User: I have a nanobody (VHH) and a target, an RNA-binding protein from Cyanophyceae whose sequence may be only one domain. I want to learn what makes a binder better here.
The target sequence: MDDKVQQGESWLENLLQLSGLDASVKHEAAHMADDGSCWIEIDASSLTPEQIQALTGSHGEVLDSMQYLINTTLNLGKQEGSQQPYTIELNGYRARRQAELKQIAENAVNRVLETGEEYEIPSLSSAERRQVHTYLKDYEHIKTESRGQEPDRRLVVRRLD
The starting nanobody: QVQLQESGGGLVQAGGSLRLSCKASGITISDSAMTWYRQAPGKERELVALIIPGGFILTVDSVKGRFTISRDNVQNTVYLEMNNLKPEDTAVYYCNAWDEDTGKQYWGQGTQVTVSS

Predicted starting complex, target first:
């Protein structure tokens, strides 16, 4: 467990050093989440707002790319049951977005229950649609499905009867 | 349909240089995480260099200062400029693209680099 955290932190520190930024990993924030993902965080305290934006991207795409790469690199050649998923966090971006997605999902449920009509959640990425779908799994009268083709693929929330 | 096509490999003497190219179609490389991997015979595929959206670059320690990744967004092509090549750089080099919007990744067929001593 601790060696998986250290591997992730070392990989991320190397990436940050090669990027030319004076940034480090926030070691005290590293933890194993309930879903088995190892969370590691970039320490934003020495970064300007412009540097934070550059590491995040306009829609999170830079941070997501770093997360994809750590997962691919550190799990390369490992069997499916031996893989360690990682989550990279910066400046609370993922926590804020997760809270926003929960609110979006709850608002969709409320609208469906009030009107009886299905509701389409606009402007979610594929990863965000999966998160909302997972969040809504425990609602007993609600079903979700994705409709359409990328980039217009959307998550539809409806009453199960 | 997404395709990645590597080129520029070959046989070169130690100390020599090669420039690998990865031409992409069906995907926009400026919006993708683009990676070069290599696989030597009998070894696992390993990361060599990457460039992600926003222009951030990583080059692994074993090739730092010798290899440079870059991209040409007009030609939709990623390059790996390899200098001061060593026999231990002998491998098949693979281009990888990761599309953040779909979560899908794509691989090229690979190009052989052979460095003779």
């Amino acid at each position: 467990m601790d060696d998986k955290v250290q591997q992730g932190e070392s990989w991320l520190e190397n990436l940050l050093q090669l990027s030319g930024l004076d940034a480090s990993v926030k070691h005290e924030a590293a933890h194993m989440a309930d879903d088995g993902s190892c969370w590691i965080e970039i320490d934003a305290s020495s970064l300007t707002p412009e540097q934070i934006q550059a590491l995040t991207g306009s829609h999170g795409e830079v941070l997501d790319s770093m997360q994809y790469l750590i997962n691919t690199t550190l799990n390369l050649g490992k069997q499916e049951g031996s893989q360690q998923p990682y989550t990279i966090e910066l400046n609370g971006y993922r926590a804020r977005r997760q809270a926003e997605l929960k609110q979006i999902a709850e608002n969709a449920v409320n609208r469906v229950l009030e009107t009886g009509e299905e509701y389409e959640i606009p402007s979610l990425s594929s990863a965000e649609r999966r998160q909302v779908h997972t969040y809504l799994k425990d609602y007993e009268h609600i079903k979700t499905e994705s409709r359409g083709q990328e980039p217009d693929r959307r998550l539809v929330v409806r009453r199960l009867d | 349909q997404v395709q990645l096509q590597e080129s520029g490999g070959g046989l070169v003497q130690a100390g020599g240089s090669l420039r690998l190219s990865c031409k992409a179609s069906g995907i926009t490389i400026s919006d993708s995480a683009m990676t070069w991997y290599r696989q030597a015979p009998g070894k696992e595929r390993e990361l060599v260099a990457l460039i992600i959206p926003g222009g951030f670059i990583l080059t692994v320690d074993s090739v730092k200062g010798r290899f440079t990744i870059s991209r040409d967004n007009v030609q939709n092509t990623v390059y790996l400029e390899m200098n001061n090549l060593k026999p231990e750089d002998t491998a098949v080099y693979y281009c990888n693209a990761w599309d953040e919007d779909t979560g899908k990744q794509y691989w090229g067929q690979g190009t052989q680099v052979t460095v003779s001593s």
How does the starting design sit?

Model: The modelling finds no settled pose for it, so there are no trustworthy starting contacts to describe. Three loops, CDR1 to CDR3, normally do most of a nanobody's binding. Residues are numbered sequentially along each chain. Every structure here is a model, and every gain, loss or tie is a computed estimate, not a measurement.

User: The first trial pairs two CDR3 swaps, D101E and G103E. What is the net effect on binding?

Model: For D101E with G103E, a predicted net gain, so both are carried into the current lead. The start offers no contacts for comparison, but now the binder's E101 packs against the target's S125 and pairs backbone to backbone with S126, though its acid lies near the target's E150, a like charge. The binder's E103 rests on A127 and forms a salt bridge with R130. Swapping glycine for an acid that can meet an arginine plausibly helps, but the trial doesn't separate the two swaps.

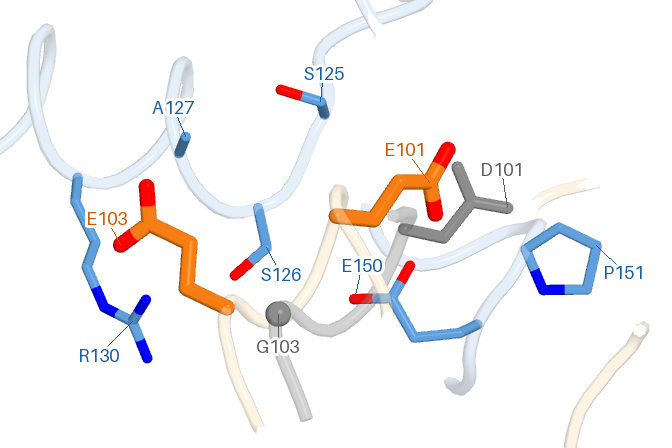
D101E and G103E in close-up, with old side chains gray, new ones orange, and the target's S125, S126, A127, R130, E150 and P151 blue. These views use one predicted model apiece and draw its polar contacts as dashes; the text follows the consensus of the predictions, so the two can differ.

User: Next, I57L in CDR2 comes with W98F in CDR3. Does binding to the target drop?

Model: Yes, I57L plus W98F is predicted to bind worse, and the current lead stands. In the lead, the binder's I57 only grazes the target's L18, while W98 lies across D64, S65 and Y68. With both swaps, the model no longer settles on a pose. Phenylalanine is aromatic but smaller than tryptophan, so it may cover that patch less well, though I57L could contribute too.

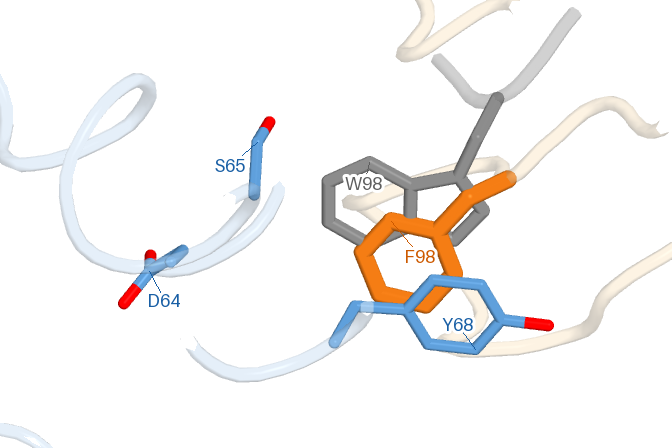
W98F in close-up, with the target's D64, S65 and Y68.

User: Now a single CDR2 swap, I52V. Is it going to bind the target worse?

Model: Worse, yes: I52V is predicted to lose ground, and I52 stays. The binder's I52 packs on the target's S65 and L69, and the variant has no reliable pose. Valine is just as greasy but one carbon smaller, so the likeliest reading is a slightly underfilled contact. As the only change, I52V accounts for the drop by itself.

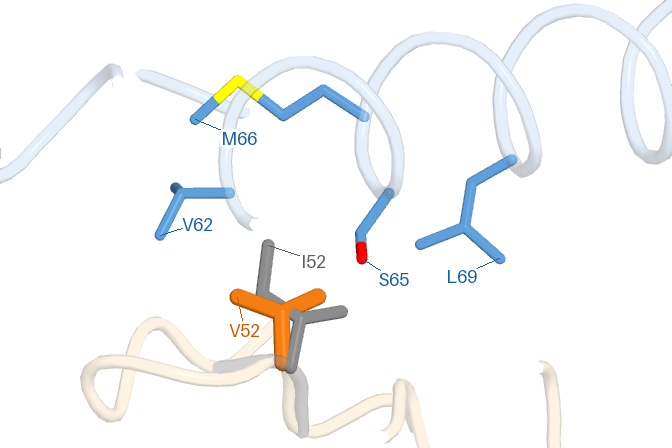
I52V laid onto the earlier design's pose, with the target's V62, S65, M66 and L69.

User: Then G54A and T59I, both in CDR2. Is this pair worth synthesizing if I want tighter binding?

Model: Probably not; G54A with T59I is expected to bind worse, and neither is kept. The binder's G54 lightly touches the target's V62, and T59 does the same to L18. Both swaps add greasy bulk, and the pose becomes uncertain. Such slight contacts don't explain the loss, and the trial can't say which swap matters.

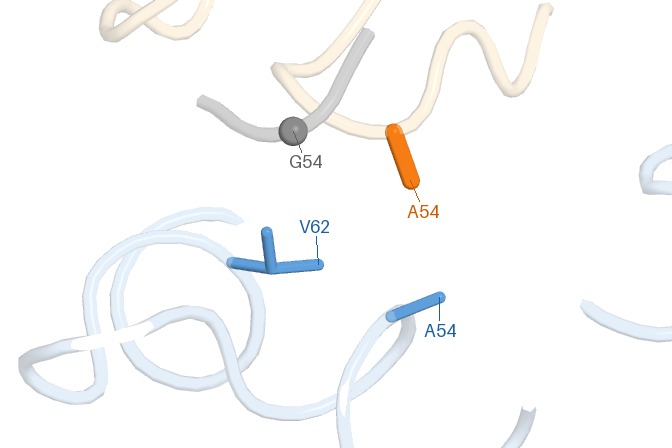
G54A in close-up, with the target's A54 and V62.

User: What about L50R with F56W, again in CDR2? Would they be worth keeping?

Model: No, predicted binding falls a long way with L50R and F56W, so the current lead is unchanged. The binder's L50 packs on the target's L69, and F56 sits among L15, S19 and L21. The modelled pose is lost with both swaps in place. Putting a charged arginine where leucine met leucine is a plausible cost, but F56W also changes a buried-looking contact, so the blame can't be assigned.

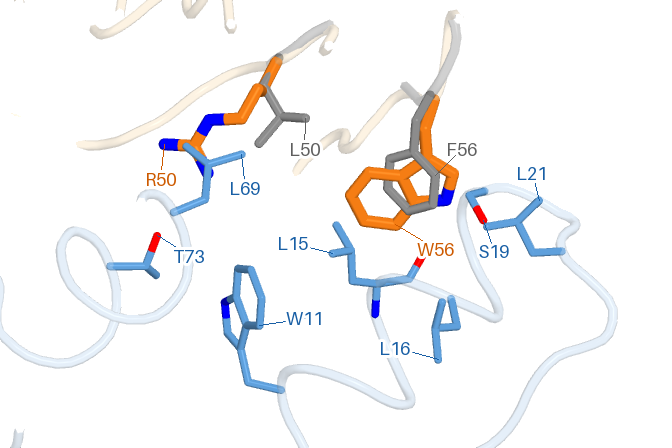
L50R and F56W laid onto the earlier design's pose, with the target's W11, L15, L16, S19, L21, L69 and T73.

User: Back to CDR3, with N96V and E101L. What is the net effect?

Model: Essentially none: N96V plus E101L is predicted to bind about as well as the current lead, which stays as it is. The binder's N96 lightly touches the target's Y68, and V96 has no steady contact. L101 still packs on S125 and keeps the backbone pairing with S126, while the acid near E150 is gone. Losing that like charge may offset small losses elsewhere, including F56's contact with L15.

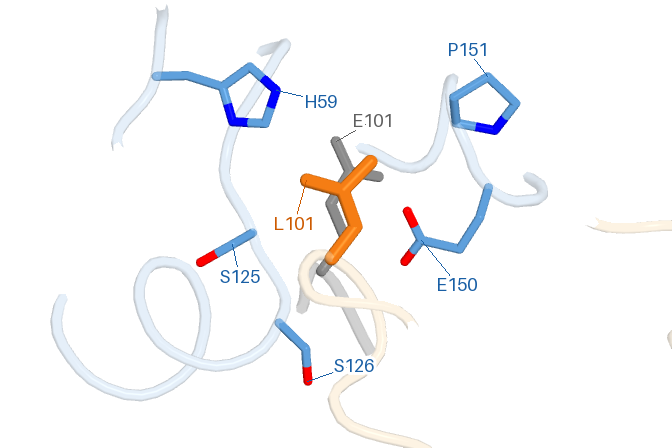
E101L in close-up, with the target's H59, S125, S126, E150 and P151.

User: Take A33E in CDR1 and L58W in CDR2. Does binding drop?

Model: It does, and by a lot: A33E with L58W is predicted to be far worse, and both are dropped. The binder's A33 just brushes the target's S65, while L58 packs on L15 and L18. No dependable pose survives. One swap brings a larger, charged side chain and the other a much bulkier ring, so either could upset the fit; the pair doesn't tell them apart.

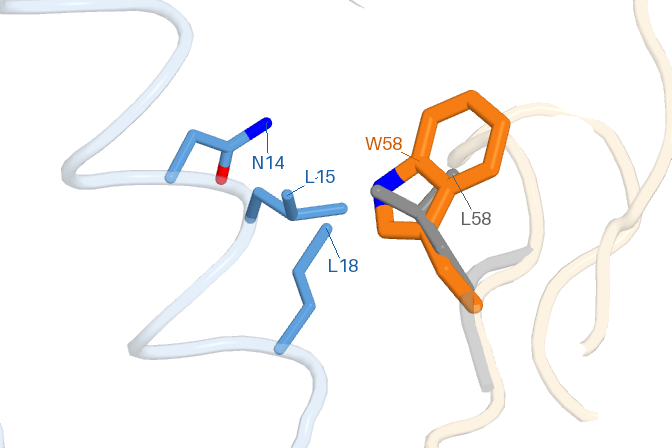
L58W laid onto the earlier design's pose, with the target's N14, L15 and L18.

User: P53N and F56I, two more in CDR2. Is this variant going to bind worse?

Model: Yes, somewhat worse by prediction, so P53N and F56I are not carried forward. In the current lead, the binder's P53 packs on the target's E61, and F56 on L15, S19 and L21. The variant's pose is too uncertain to show what replaces those contacts. The contacts alone can't say whether one swap or the combination is responsible.

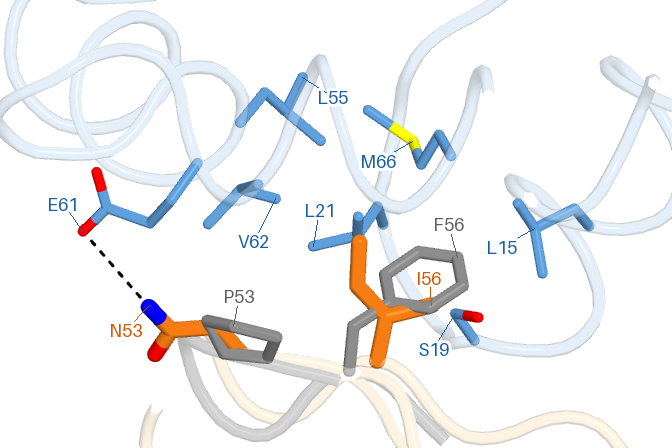
P53N and F56I in close-up, with the target's L15, S19, L21, L55, E61, V62 and M66.

User: Positions 50 and 56 together again, this time L50I and F56D. Worth making for tighter binding?

Model: No, L50I with F56D is predicted to bind far worse, and the current lead holds. The binder's L50 loses its modelled packing on the target's L69, and F56 its place against L15, S19 and L21, because the pose itself is no longer settled. An acid facing leucines is a likely problem. Still, L50I changes the side chain's shape at the same time, so its share is unknown.

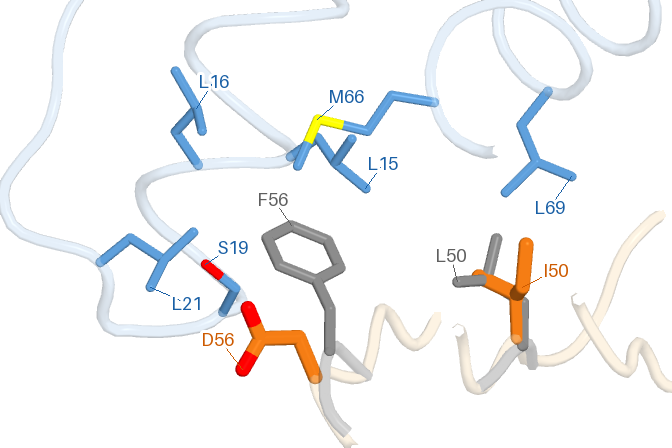
L50I and F56D laid onto the earlier design's pose, with the target's L15, L16, S19, L21, M66 and L69.

User: I57H in CDR2 and T102S in CDR3 come next. If adopted, would they be worth keeping?

Model: Yes, I57H with T102S is predicted to improve binding by a large margin, and both join the current lead. The binder's I57 merely grazes the target's L18; H57 gains a hydrogen bond from its backbone, not its ring, to S19. T102 packs on E150, whereas the smaller S102 only lightly touches S126. These modest changes don't account for so large a gain, and the credit can't be divided.

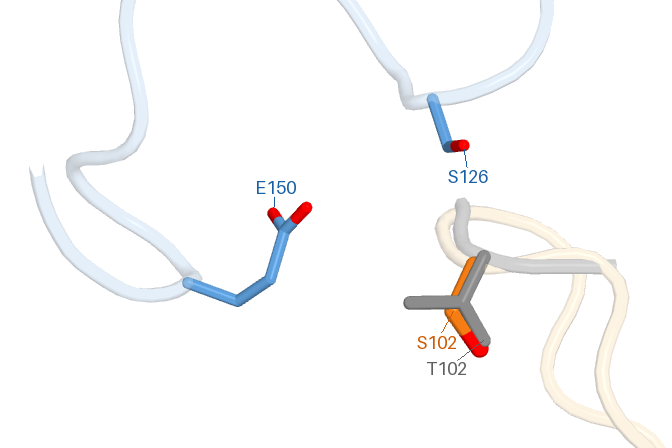
T102S in close-up, with the target's S126 and E150.

User: Now E101Y alone, in CDR3. What is its net effect?

Model: A further net gain, by prediction, so E101Y is carried forward. The binder's E101 packs on the target's S125 and pairs through its backbone with S126. Y101 keeps both, adds packing on L124, E150 and P151, and its side chain hydrogen-bonds to the backbone of L124 and P151. W98 loses its contact with S65. A larger, neutral aromatic with a hydroxyl probably suits this loop-lined spot better than an acid does.

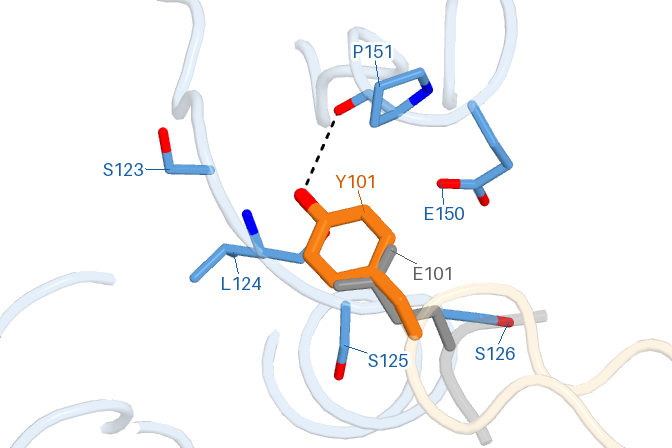
E101Y in close-up, with the target's S123, L124, S125, S126, E150 and P151.

User: Try W98H by itself in CDR3. Does binding drop?

Model: Yes, W98H is predicted to weaken binding, and W98 stays. In the current lead, the binder's W98 packs on the target's D64 and Y68; H98 keeps only Y68. Elsewhere, E100 loses its packing on E61, and E103 its hydrogen bond to the backbone of A127. Histidine's smaller ring probably covers too little of the surface.

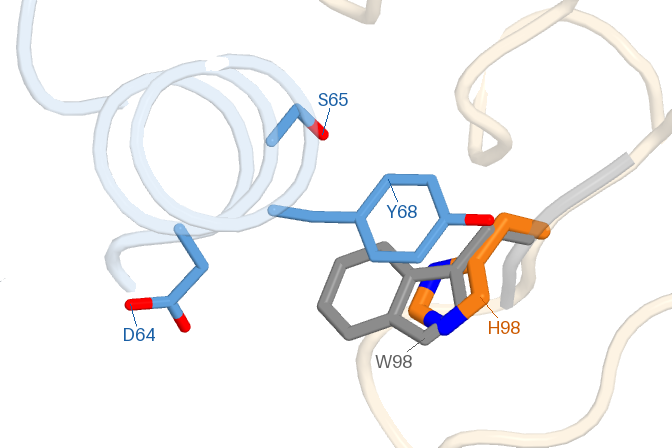
W98H in close-up, with the target's D64, S65 and Y68.

User: F56I returns, now with E100G in CDR3. Will this bind the target worse?

Model: No, better: F56I with E100G is predicted to improve binding, and both enter the current lead. The binder's F56 spreads over the target's S19, L21, L55, V62 and M66, while I56 has a smaller footprint on L15 and S19. E100 packs on E61 and D64, with its acid close to D64; G100 just touches S125. W98 regains S65, though I52 loses M66. Removing a negative charge beside D64 may help, but the trial doesn't isolate it from F56I.

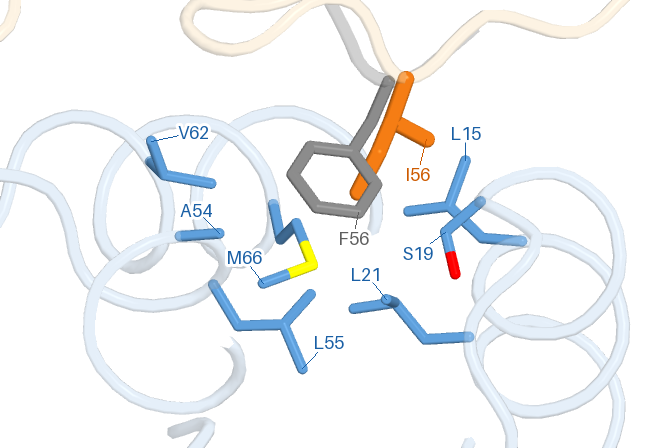
F56I in close-up, with the target's L15, S19, L21, A54, L55, V62 and M66.

User: W98H once more, in this new background. Is it worth synthesizing?

Model: No, here W98H is predicted to bind far worse, and W98 is retained. The binder's W98 packs on the target's D64, S65 and Y68, and H98 reaches only Y68. Y101 also loses its packing on L124 and its hydrogen bond to that residue's backbone. N96 and S102 pick up new hydrogen bonds to Y68 and S126, but these evidently don't compensate. Lost aromatic coverage is again the simplest inference.

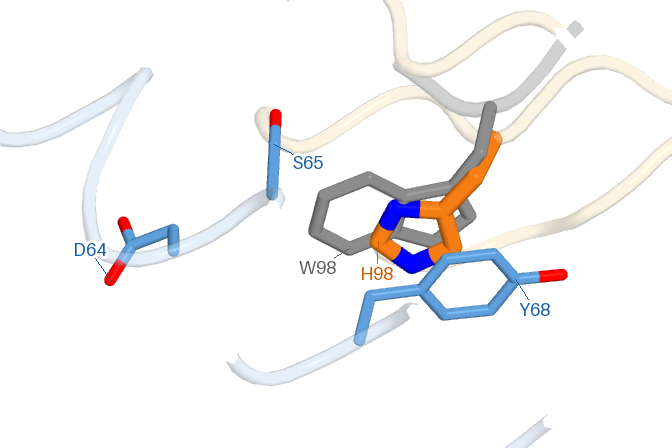
W98H in the newer background, with the target's D64, S65 and Y68.

User: And G100L with Y101E, side by side in CDR3. Worth keeping?

Model: No, predicted binding declines sharply with G100L and Y101E, so neither is adopted. L100 gains packing on the target's E61 and D64. But the binder's Y101 gives up its packing on L124, S125 and P151 and its hydrogen bonds there, and E101 sits near E150, acid by acid. S102 also loses E150, and E103 its hydrogen bond to S126. The losses around 101 look the likelier cause, though G100L isn't tested alone.

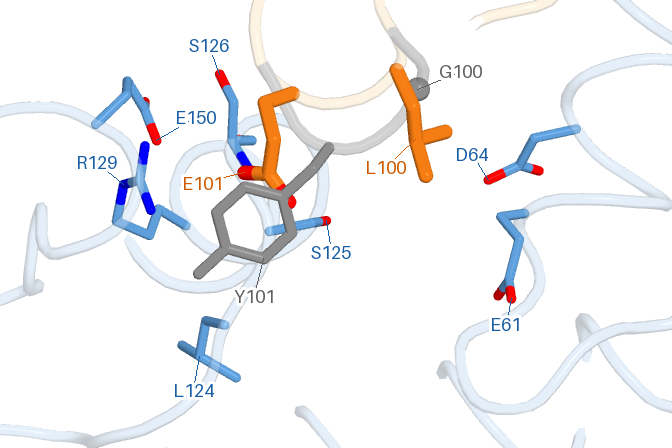
G100L and Y101E in close-up, with the target's E61, D64, L124, S125, S126, R129 and E150.

User: Which design is best overall?

Model: The one carrying F56I, I57H, E100G, D101Y, T102S and G103E relative to the start. It is predicted to bind far better than the starting design, with a confidently modelled interface.
The best design: QVQLQESGGGLVQAGGSLRLSCKASGITISDSAMTWYRQAPGKERELVALIIPGGIHLTVDSVKGRFTISRDNVQNTVYLEMNNLKPEDTAVYYCNAWDGYSEKQYWGQGTQVTVSS

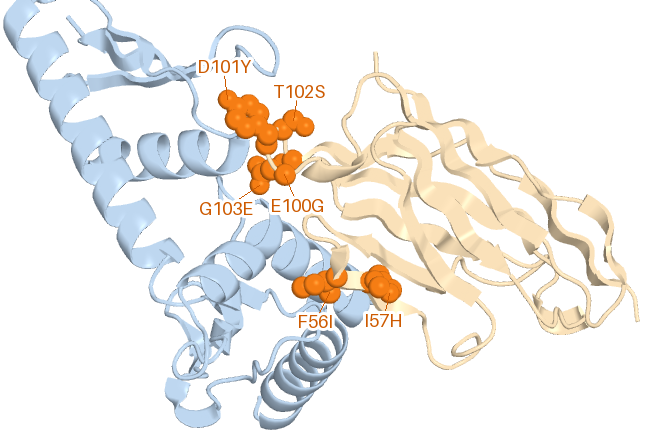
The whole complex, target pale blue and binder pale orange, with the side chains that differ from the start shown as orange spheres.

User: So what does this target want from a binder?

Model: The predictions favor a greasy CDR2 against the target's helices. Binder L50 and I52 face L69 and S65, while I56 and L58 cover L15, L18 and S19. Isoleucine at 52 has the clearest support, since valine alone does worse. Keeping leucine at 50 and 58 is sensible, but their replacements were only tried in pairs. At 56, isoleucine works in the best design, though it failed alongside P53N; tryptophan and aspartate appear only in pairs that fared far worse.

In CDR3, keep a broad aromatic at 98: tryptophan beats histidine in two separate backgrounds. Position 101 favors tyrosine, which reaches L124, S125 and P151; glutamate is weaker there, and leucine, tried with N96V, merely matched glutamate. Glutamate at 103 is well placed to meet R130, though it arrived with another swap.

Avoid adding acids near the target's own E61, D64 and E150, and be wary of charge or extra bulk where CDR2 meets the leucines. Glycine at 100 and histidine at 57 are reasonable to keep, with less certainty, because each came with a partner.